Scientist: The target is LptE, an LPS-assembly lipoprotein from Mergibacter septicus, and the starting design is an 85-residue minibinder.

Target: MKYLRSCLLLMLTISLSACGFHFENQSELAQKLQHLHLESNDPYADMTVAMRQELKRHQLLVNENQVKDSTAPILRINSVQTNSQVASVFQQGRAAETILSLTVNAVLIINNQRYPIQVKSNRVFFDNPREALAKNTEKSAISQALYQQAAQQIWLKLLTIQKQLN

Starting binder: DEKDRKEKIELADEIMEIFNALHFILQRLIRRAYERRIRRRRRRRRDDDDDRRRIRRIYRDASKMLDEIYNIFLNILELIILSLA

In silico complex, binder last:
């Protein structure tokens, strides 16, 4: 009866998603992050914008102004590294699939302690030489997805770290 | 206690890595299916921009659905972290 057990687990997972509309416990834990300061070398970089949007989705008041309160938590994005790697080639040897990778190194500074965060996000880009104009639009869309996925992973790691502190 | 809490958090990280790998594989499969369909595409029906645009929209919507499913799984993992730890 493994099939029935697998179906039950799937149904439980879907049921939990339906209850997410009014889950208030997240906001209690997030209150310690309520006045999070987001720092980066470039406040307009795609990764910084994506992280700010993710934090706002979780109703955090992101403060980027200078603040003398040394007890306020700080999320600092230290590096954003992009890489591309050929995953398959056409018969002539020209790249057909390219894996676009994003690695983000950040640190959460809370209570004068530093908690390193590293996340990785990957997407596949198919290089079609006959659609050069569509290729640039697709690259832009894939890049935005990479940044958004990385921001979501950073958010989960922030919650994980906060749970460890409690 | 503290060791058990740390093990649960490490398990959540491993689960997140599995979701990331699965999502990447499924997105890659969708991209390959799109490229195969476009290559084979309606040569018999050539120059039908509406069909080509329809096919592109179908695969784009599939990729977007996978992104939404991935987000749902991450939200479930978030709820698990908040409730267990």
């Amino acid at each position: 009866m493994k099939y029935l057990r697998s179906c039950l687990l799937l149904m439980l997972t879907i049921s939990l998603s339906a209850c997410g509309f009014h889950f208030e416990n997240q906001s209690e834990l997030a209150q310690k992050l309520q006045h999070l300061h987001l720092e980066s070398n470039d406040p307009y970089a795609d990764m910084t914008v994506a992280m700010r949007q993710e934090l706002k989705r979780h109703q955090l008041l992101v403060n980027e102004n200078q603040v003398k309160d040394s007890t306020a938590p700080i999320l600092r994005i230290n590096s954003v590294q992009t890489n591309s790697q050929v995953a398959s080639v056409f018969q002539q040897g020209r790249a057909a699939e390219t894996i676009l990778s994003l690695t983000v190194n950040a640190v959460l500074i809370i209570n004068n302690q530093r908690y390193p965060i590293q996340v990785k996000s990957n997407r596949v880009f198919f290089d079609n030489p006959r659609e050069a104009l569509a290729k640039n639009t697709e690259k832009s869309a894939i890049s935005q997805a990479l940044y958004q996925q990385a921001a979501q992973q950073i958010w989960l790691k922030l919650l994980t770290i906060q749970k460890q502190l409690n | 206690d503290e060791k058990d809490r740390k093990e649960k958090i490490e398990l959540a990280d491993e689960i997140m890595e599995i979701f990331n790998a699965l999502h990447f594989i499924l997105q890659r499969l969708i991209r390959r299916a799109y490229e195969r369909r476009i290559r084979r595409r309606r040569r018999r029906r050539r120059d039908d921009d509406d069909d080509r645009r329809r096919i592109r929209r179908i695969y784009r919507d599939a990729s977007k659905m996978l992104d939404e499913i991935y987000n749902i799984f991450l939200n479930i993992l978030e709820l698990i972290i908040l409730s267990l730890a």

Where does it sit?

Colleague: Its two helices lie across the target's C-terminal helix and neighboring strands. All structures and outcomes here come from computation, not measurement. Each variant is compared with the template, the best design so far.

Scientist: Is the variant with binder substitutions R31->V and L79->Y worse than the start?

Colleague: No, it is predicted to bind better, and becomes the template. In the first helix, R31 gives up a salt bridge to target E138, while valine packs against target E97, V124 and F126. A compact hydrophobic group plausibly suits that strand surface. Position 79 has no stable contact either way, but neither substitution is tested alone.

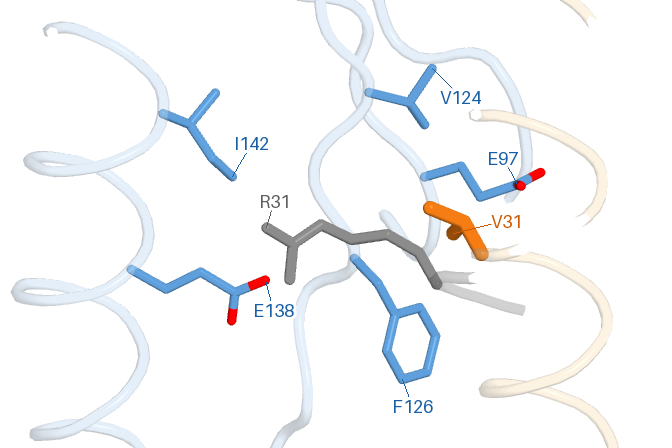
R31->V near target E97, V124, F126 and E138, with the old side chain gray, the new one orange and target residues blue. The close-ups each come from a single predicted structure, whose polar contacts are dashed; the text counts only contacts that most of the models share.

Scientist: Rate R5->K with K6->R: helps, hurts or neutral?

Colleague: Neutral, by prediction, so the template stays. Both swaps near the binder's N-terminus keep their positive charge. R5's packing and K6's faint contact with target Q164 disappear, apparently at little cost.

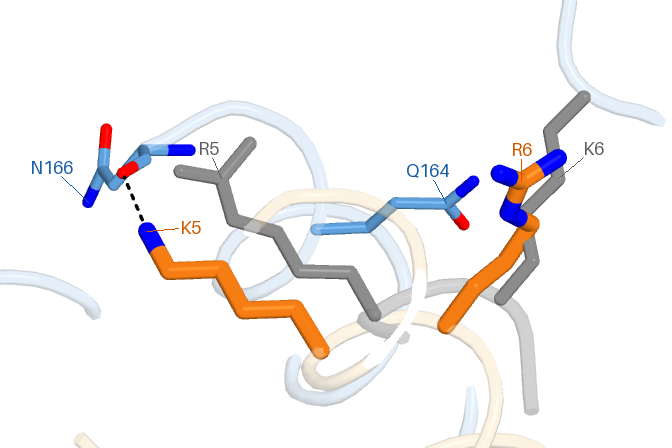
R5->K and K6->R beside target Q164 and N166.

Scientist: Suppose we introduce M16->L. What happens to binding?

Colleague: Predicted binding increases, and leucine is kept. Methionine touches Q153, L156 and K157 on the target's helix, while leucine touches only L156. Perhaps the less flexible side chain fits that hydrophobic spot more neatly. Binder Q27 also gains a hydrogen bond to the backbone of target N122.

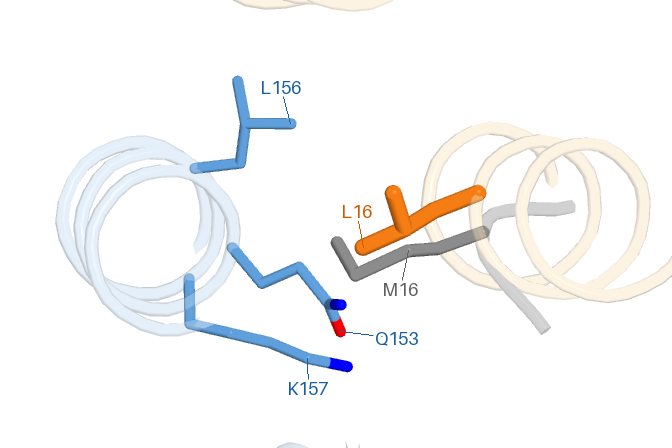
M16->L with target Q153, L156 and K157.

Scientist: Would Y34->F make a stronger or weaker binder?

Colleague: Neither; the prediction is comparable, and tyrosine stays. Y34 rests against target F126, which phenylalanine only grazes. Neither the hydroxyl nor that closer packing seems essential.

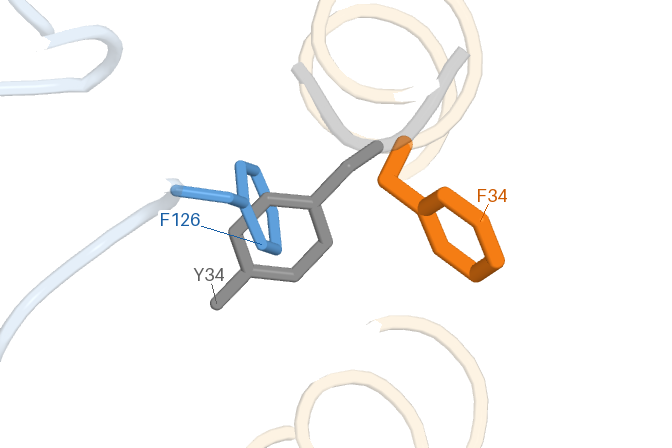
Y34->F beside target F126, with the old binder overlaid on the new pose.

Scientist: Is E17->F worse than the template?

Colleague: Yes, it is predicted to be worse, and is dropped. Glutamate brushes target K157, while the ring finds no lasting partner. Trading a favorable charge for an unburied hydrophobic group may be the cost. Binder Q27 also loses its bond to target N122.

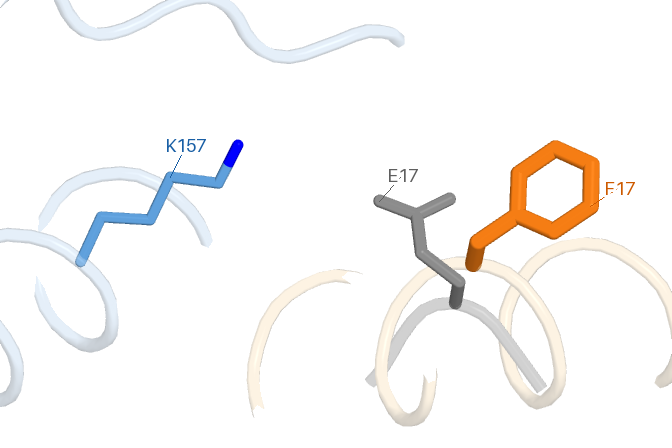
E17->F near target K157.

Scientist: How do you rate F24->Y, V31->K and I81->V together?

Colleague: They hurt predicted binding, so the template stands. Y24 keeps target I99 and N122 but loses V124. K31 trades target F126 for A87 and T98, and V81 still meets target L159 and T160. The pose moves, and binder Q27 loses its hydrogen bonds to the target backbone. Added polarity may disturb the strand patch, though no single substitution can be blamed.

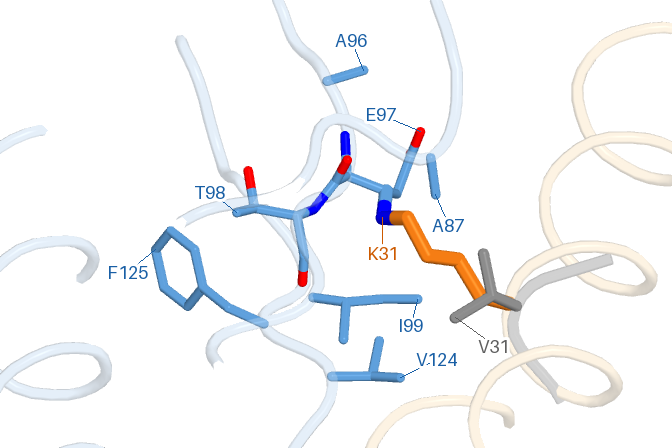
V31->K among target A87, E97, T98 and V124, with the old binder overlaid on the new pose.

Scientist: What happens with R5->K, N71->Q and Y79->A?

Colleague: Modelled binding increases, and all three enter the template. K5 hydrogen-bonds to the backbone of target K163, where arginine had no stable contact in this template. In the second helix, Q71 keeps asparagine's bond to target Q152, and A79 touches target F21 as tyrosine did. The lysine bond may help, but the same substitution made no such contact in the earlier neutral pair, so credit is uncertain.

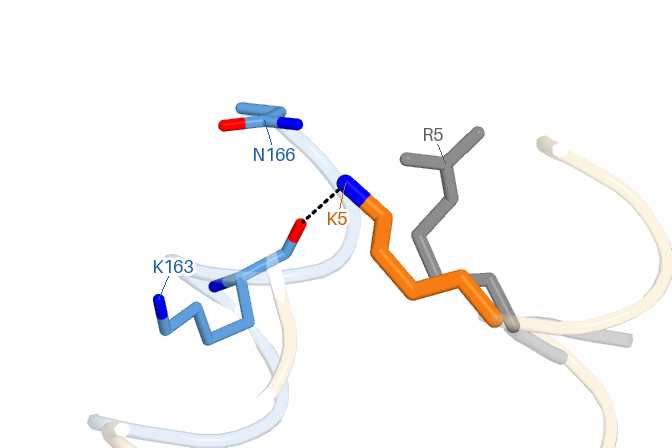
R5->K with target K163 and N166.

Scientist: If E78->N were made, would binding be stronger or weaker?

Colleague: Much weaker, the prediction says, so glutamate stays. From the second helix, E78 hydrogen-bonds to target Q26 and W155 and lies against L156 and L159. The shorter asparagine retains W155 and L156 but loses Q26 and L159, and the binder shifts. Reach, charge or both could matter.

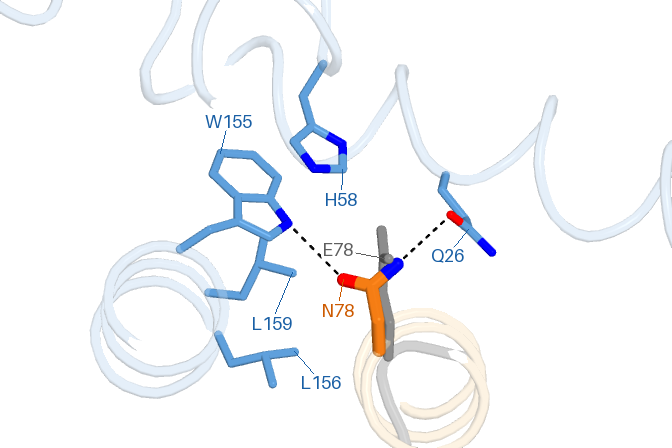
E78->N among target Q26, W155, L156 and L159.

Scientist: Is the variant with E35->G, D67->E and L84->V worse?

Colleague: No, it is predicted to be better, and becomes the template. E35 hydrogen-bonds to target S88 but sits near the like-charged target E97. Glycine gives up the bond and may relieve that repulsion. E67 preserves the salt bridge to target R123, while V84, in the binder's tail, keeps a backbone bond to target K163 and adds packing there. Any of these could contribute.

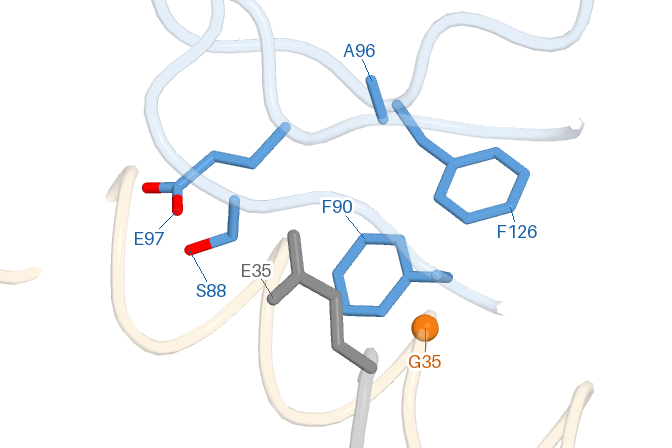
E35->G near target S88, F90, E97 and F126.

Scientist: Rate K5->E, I30->M and E78->I.

Colleague: They hurt badly in the prediction, and are discarded. E5 loses lysine's bonds to the backbone of target K163 and N166, and M30 loses isoleucine's contact with target L4. I78 packs against target Q26, L156 and L159, but its side chain cannot hydrogen-bond to Q26 or W155. The pose shifts. Lost polar anchors are a plausible cause, though the effects can't be separated.

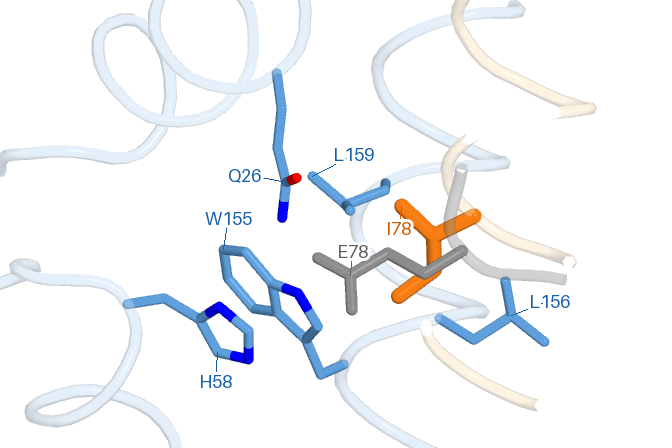
E78->I with target Q26, W155, L156 and L159.

Scientist: Suppose we introduce K6->R, H23->F and I80->L.

Colleague: Predicted binding decreases, so the template holds. R6 just reaches target Q164, and F23 packs against target R123, which histidine only skims. L80, however, loses isoleucine's contact with target F21. That loss may outweigh the gains, but the contacts don't settle it.

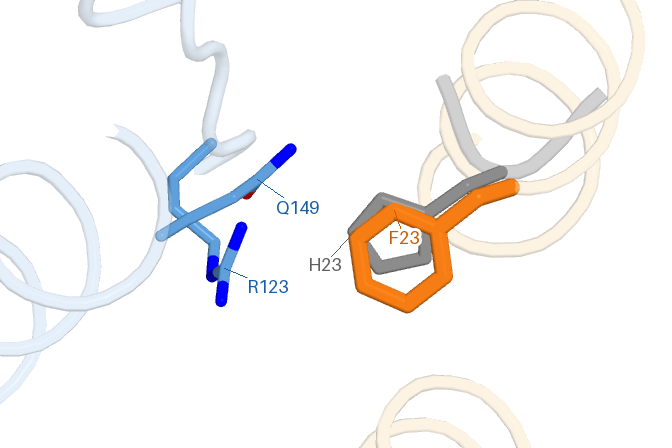
H23->F beside target R123 and Q149.

Scientist: Stronger or weaker with L29->A, R40->E and E78->Q?

Colleague: Neither; computed binding is comparable, and nothing is carried forward. Binder L29 only grazes target L4, and neither A29 nor either residue at 40 makes a lasting contact. Q78 loses the bond to target Q26 but keeps the W155 bond and the packing on L156 and L159, although the pose moves.

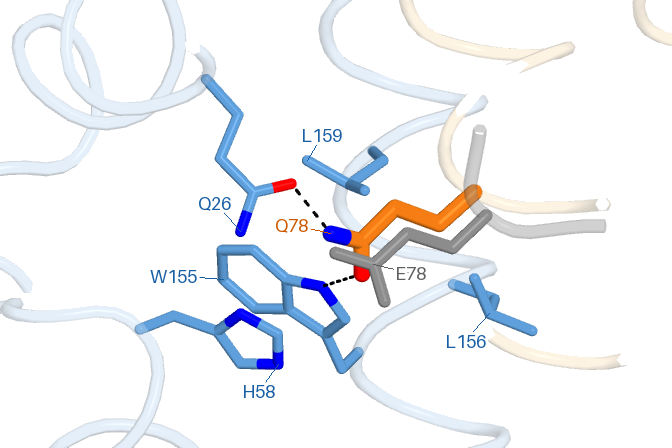
E78->Q with target Q26, W155, L156 and L159.

Scientist: Is D51->N with E78->Q worse than the template?

Colleague: No, it is predicted to be equivalent, and the template is unchanged. Binder position 51 has no stable target contact with either side chain. Q78 again holds target W155, L156 and L159.

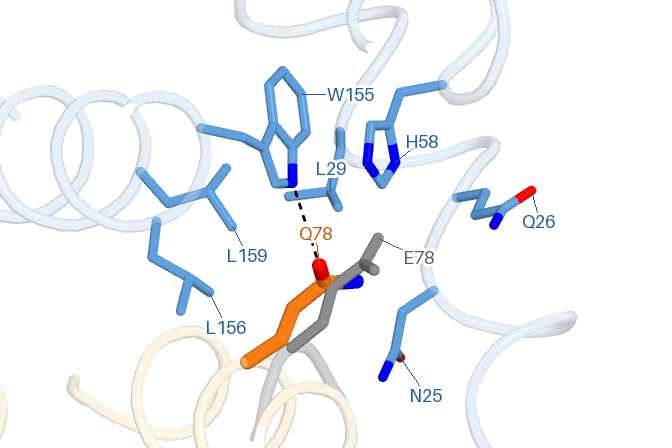
E78->Q amid target Q26, L29, W155, L156 and L159.

Scientist: And E78->Q alone: helps, hurts or neutral?

Colleague: Neutral in the model, so E78 remains. With the same contacts retained, this suggests the charge and the bond to target Q26 are dispensable. Glutamine matches glutamate's length, bonding to target W155 while reaching L159. Asparagine manages only the former, and isoleucine only the latter.

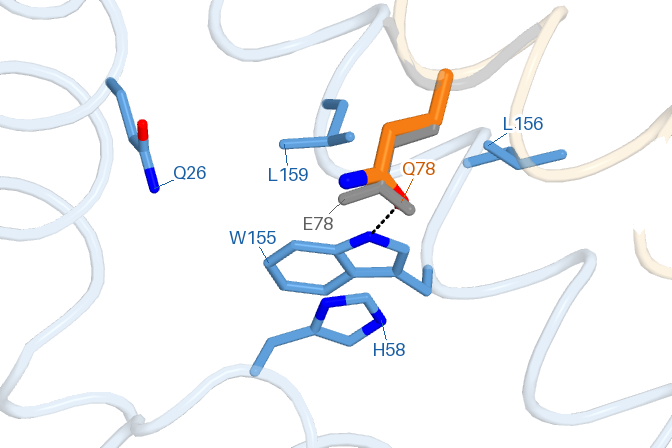
E78->Q alone, near target Q26, H58, W155, L156 and L159.

Scientist: What happens with F24->P, R28->Y and L82->V?

Colleague: Predicted binding falls sharply, and the variant is dropped. No reliable pose emerges, so only the old contacts can be described. F24 covers target I99, N122 and V124, R28 forms a salt bridge with target E97, and L82 nestles against target Q26, L29 and L159. Proline probably disrupts the first helix, tyrosine cannot form that bridge, and valine has less reach. Their shares are unknown.

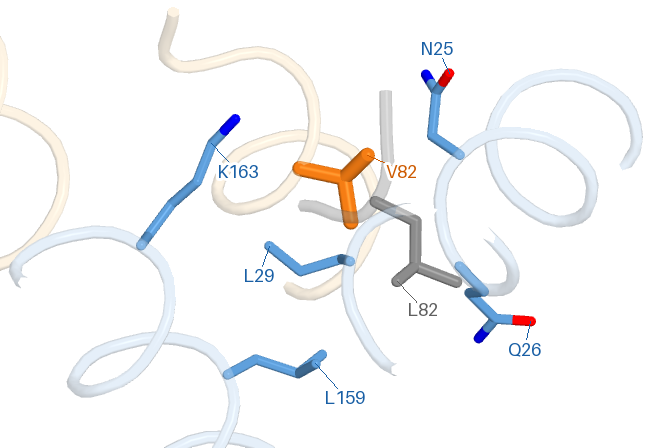
L82->V with target Q26, L29, L159 and K163.

Scientist: Would N20->D, G35->D and R60->E give a stronger or weaker binder?

Colleague: A far weaker one, by prediction, so the template stays. D20 keeps the hydrogen bond to target Q153, D35 packs against target F126, and position 60 has no stable contact either way. Binder V31 loses target F125. All three make the binder more negative, and D35 may revive repulsion from target E97, but the contacts don't explain so large a drop.

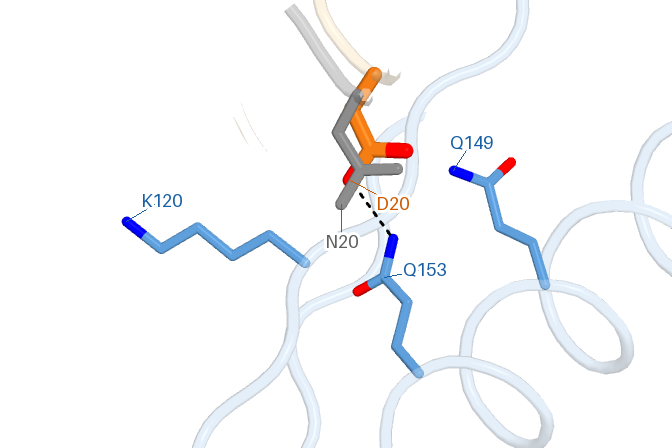
N20->D near target K120, Q149 and Q153.

Scientist: Which design is best overall?

Colleague: The template carrying R5->K, M16->L, R31->V, E35->G, D67->E, N71->Q, L79->A and L84->V. It is predicted to bind far better than the start, with a confidently modelled interface.

Final binder: DEKDKKEKIELADEILEIFNALHFILQRLIVRAYGRRIRRRRRRRRDDDDDRRRIRRIYRDASKMLEEIYQIFLNILEAIILSVA

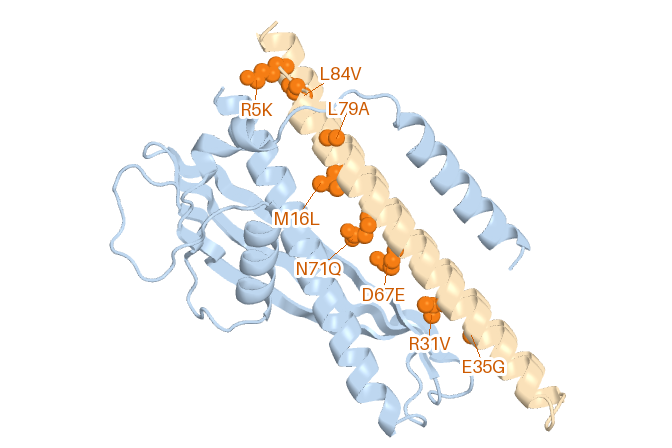
The final complex, with the target pale blue, the binder pale orange and side chains that differ from the start as orange spheres.

Scientist: So what does this target want from a binder?

Colleague: Along the target's C-terminal helix, the predictions favor leucine at binder position 16, against target L156, and a long polar side chain at 78, glutamate or glutamine, that bonds to target W155 while reaching L159. Those preferences rest on single substitutions.

The rest is less certain. On the target's strands, the best design uses hydrophobic F24 and V31 around target V124, backbone hydrogen bonds from Q27, and glycine at 35. Binder R28 pairs with target E97, and binder E67 with target R123. Near target K163, it uses lysine at 5 and hydrophobic side chains at 82 and 84.

The predictions argue against shortening 78 or placing an unpartnered ring at 17. More tentatively, they disfavor a nonpolar residue at 78, proline at 24, long charged side chains at 31 and acids at 5 or 35.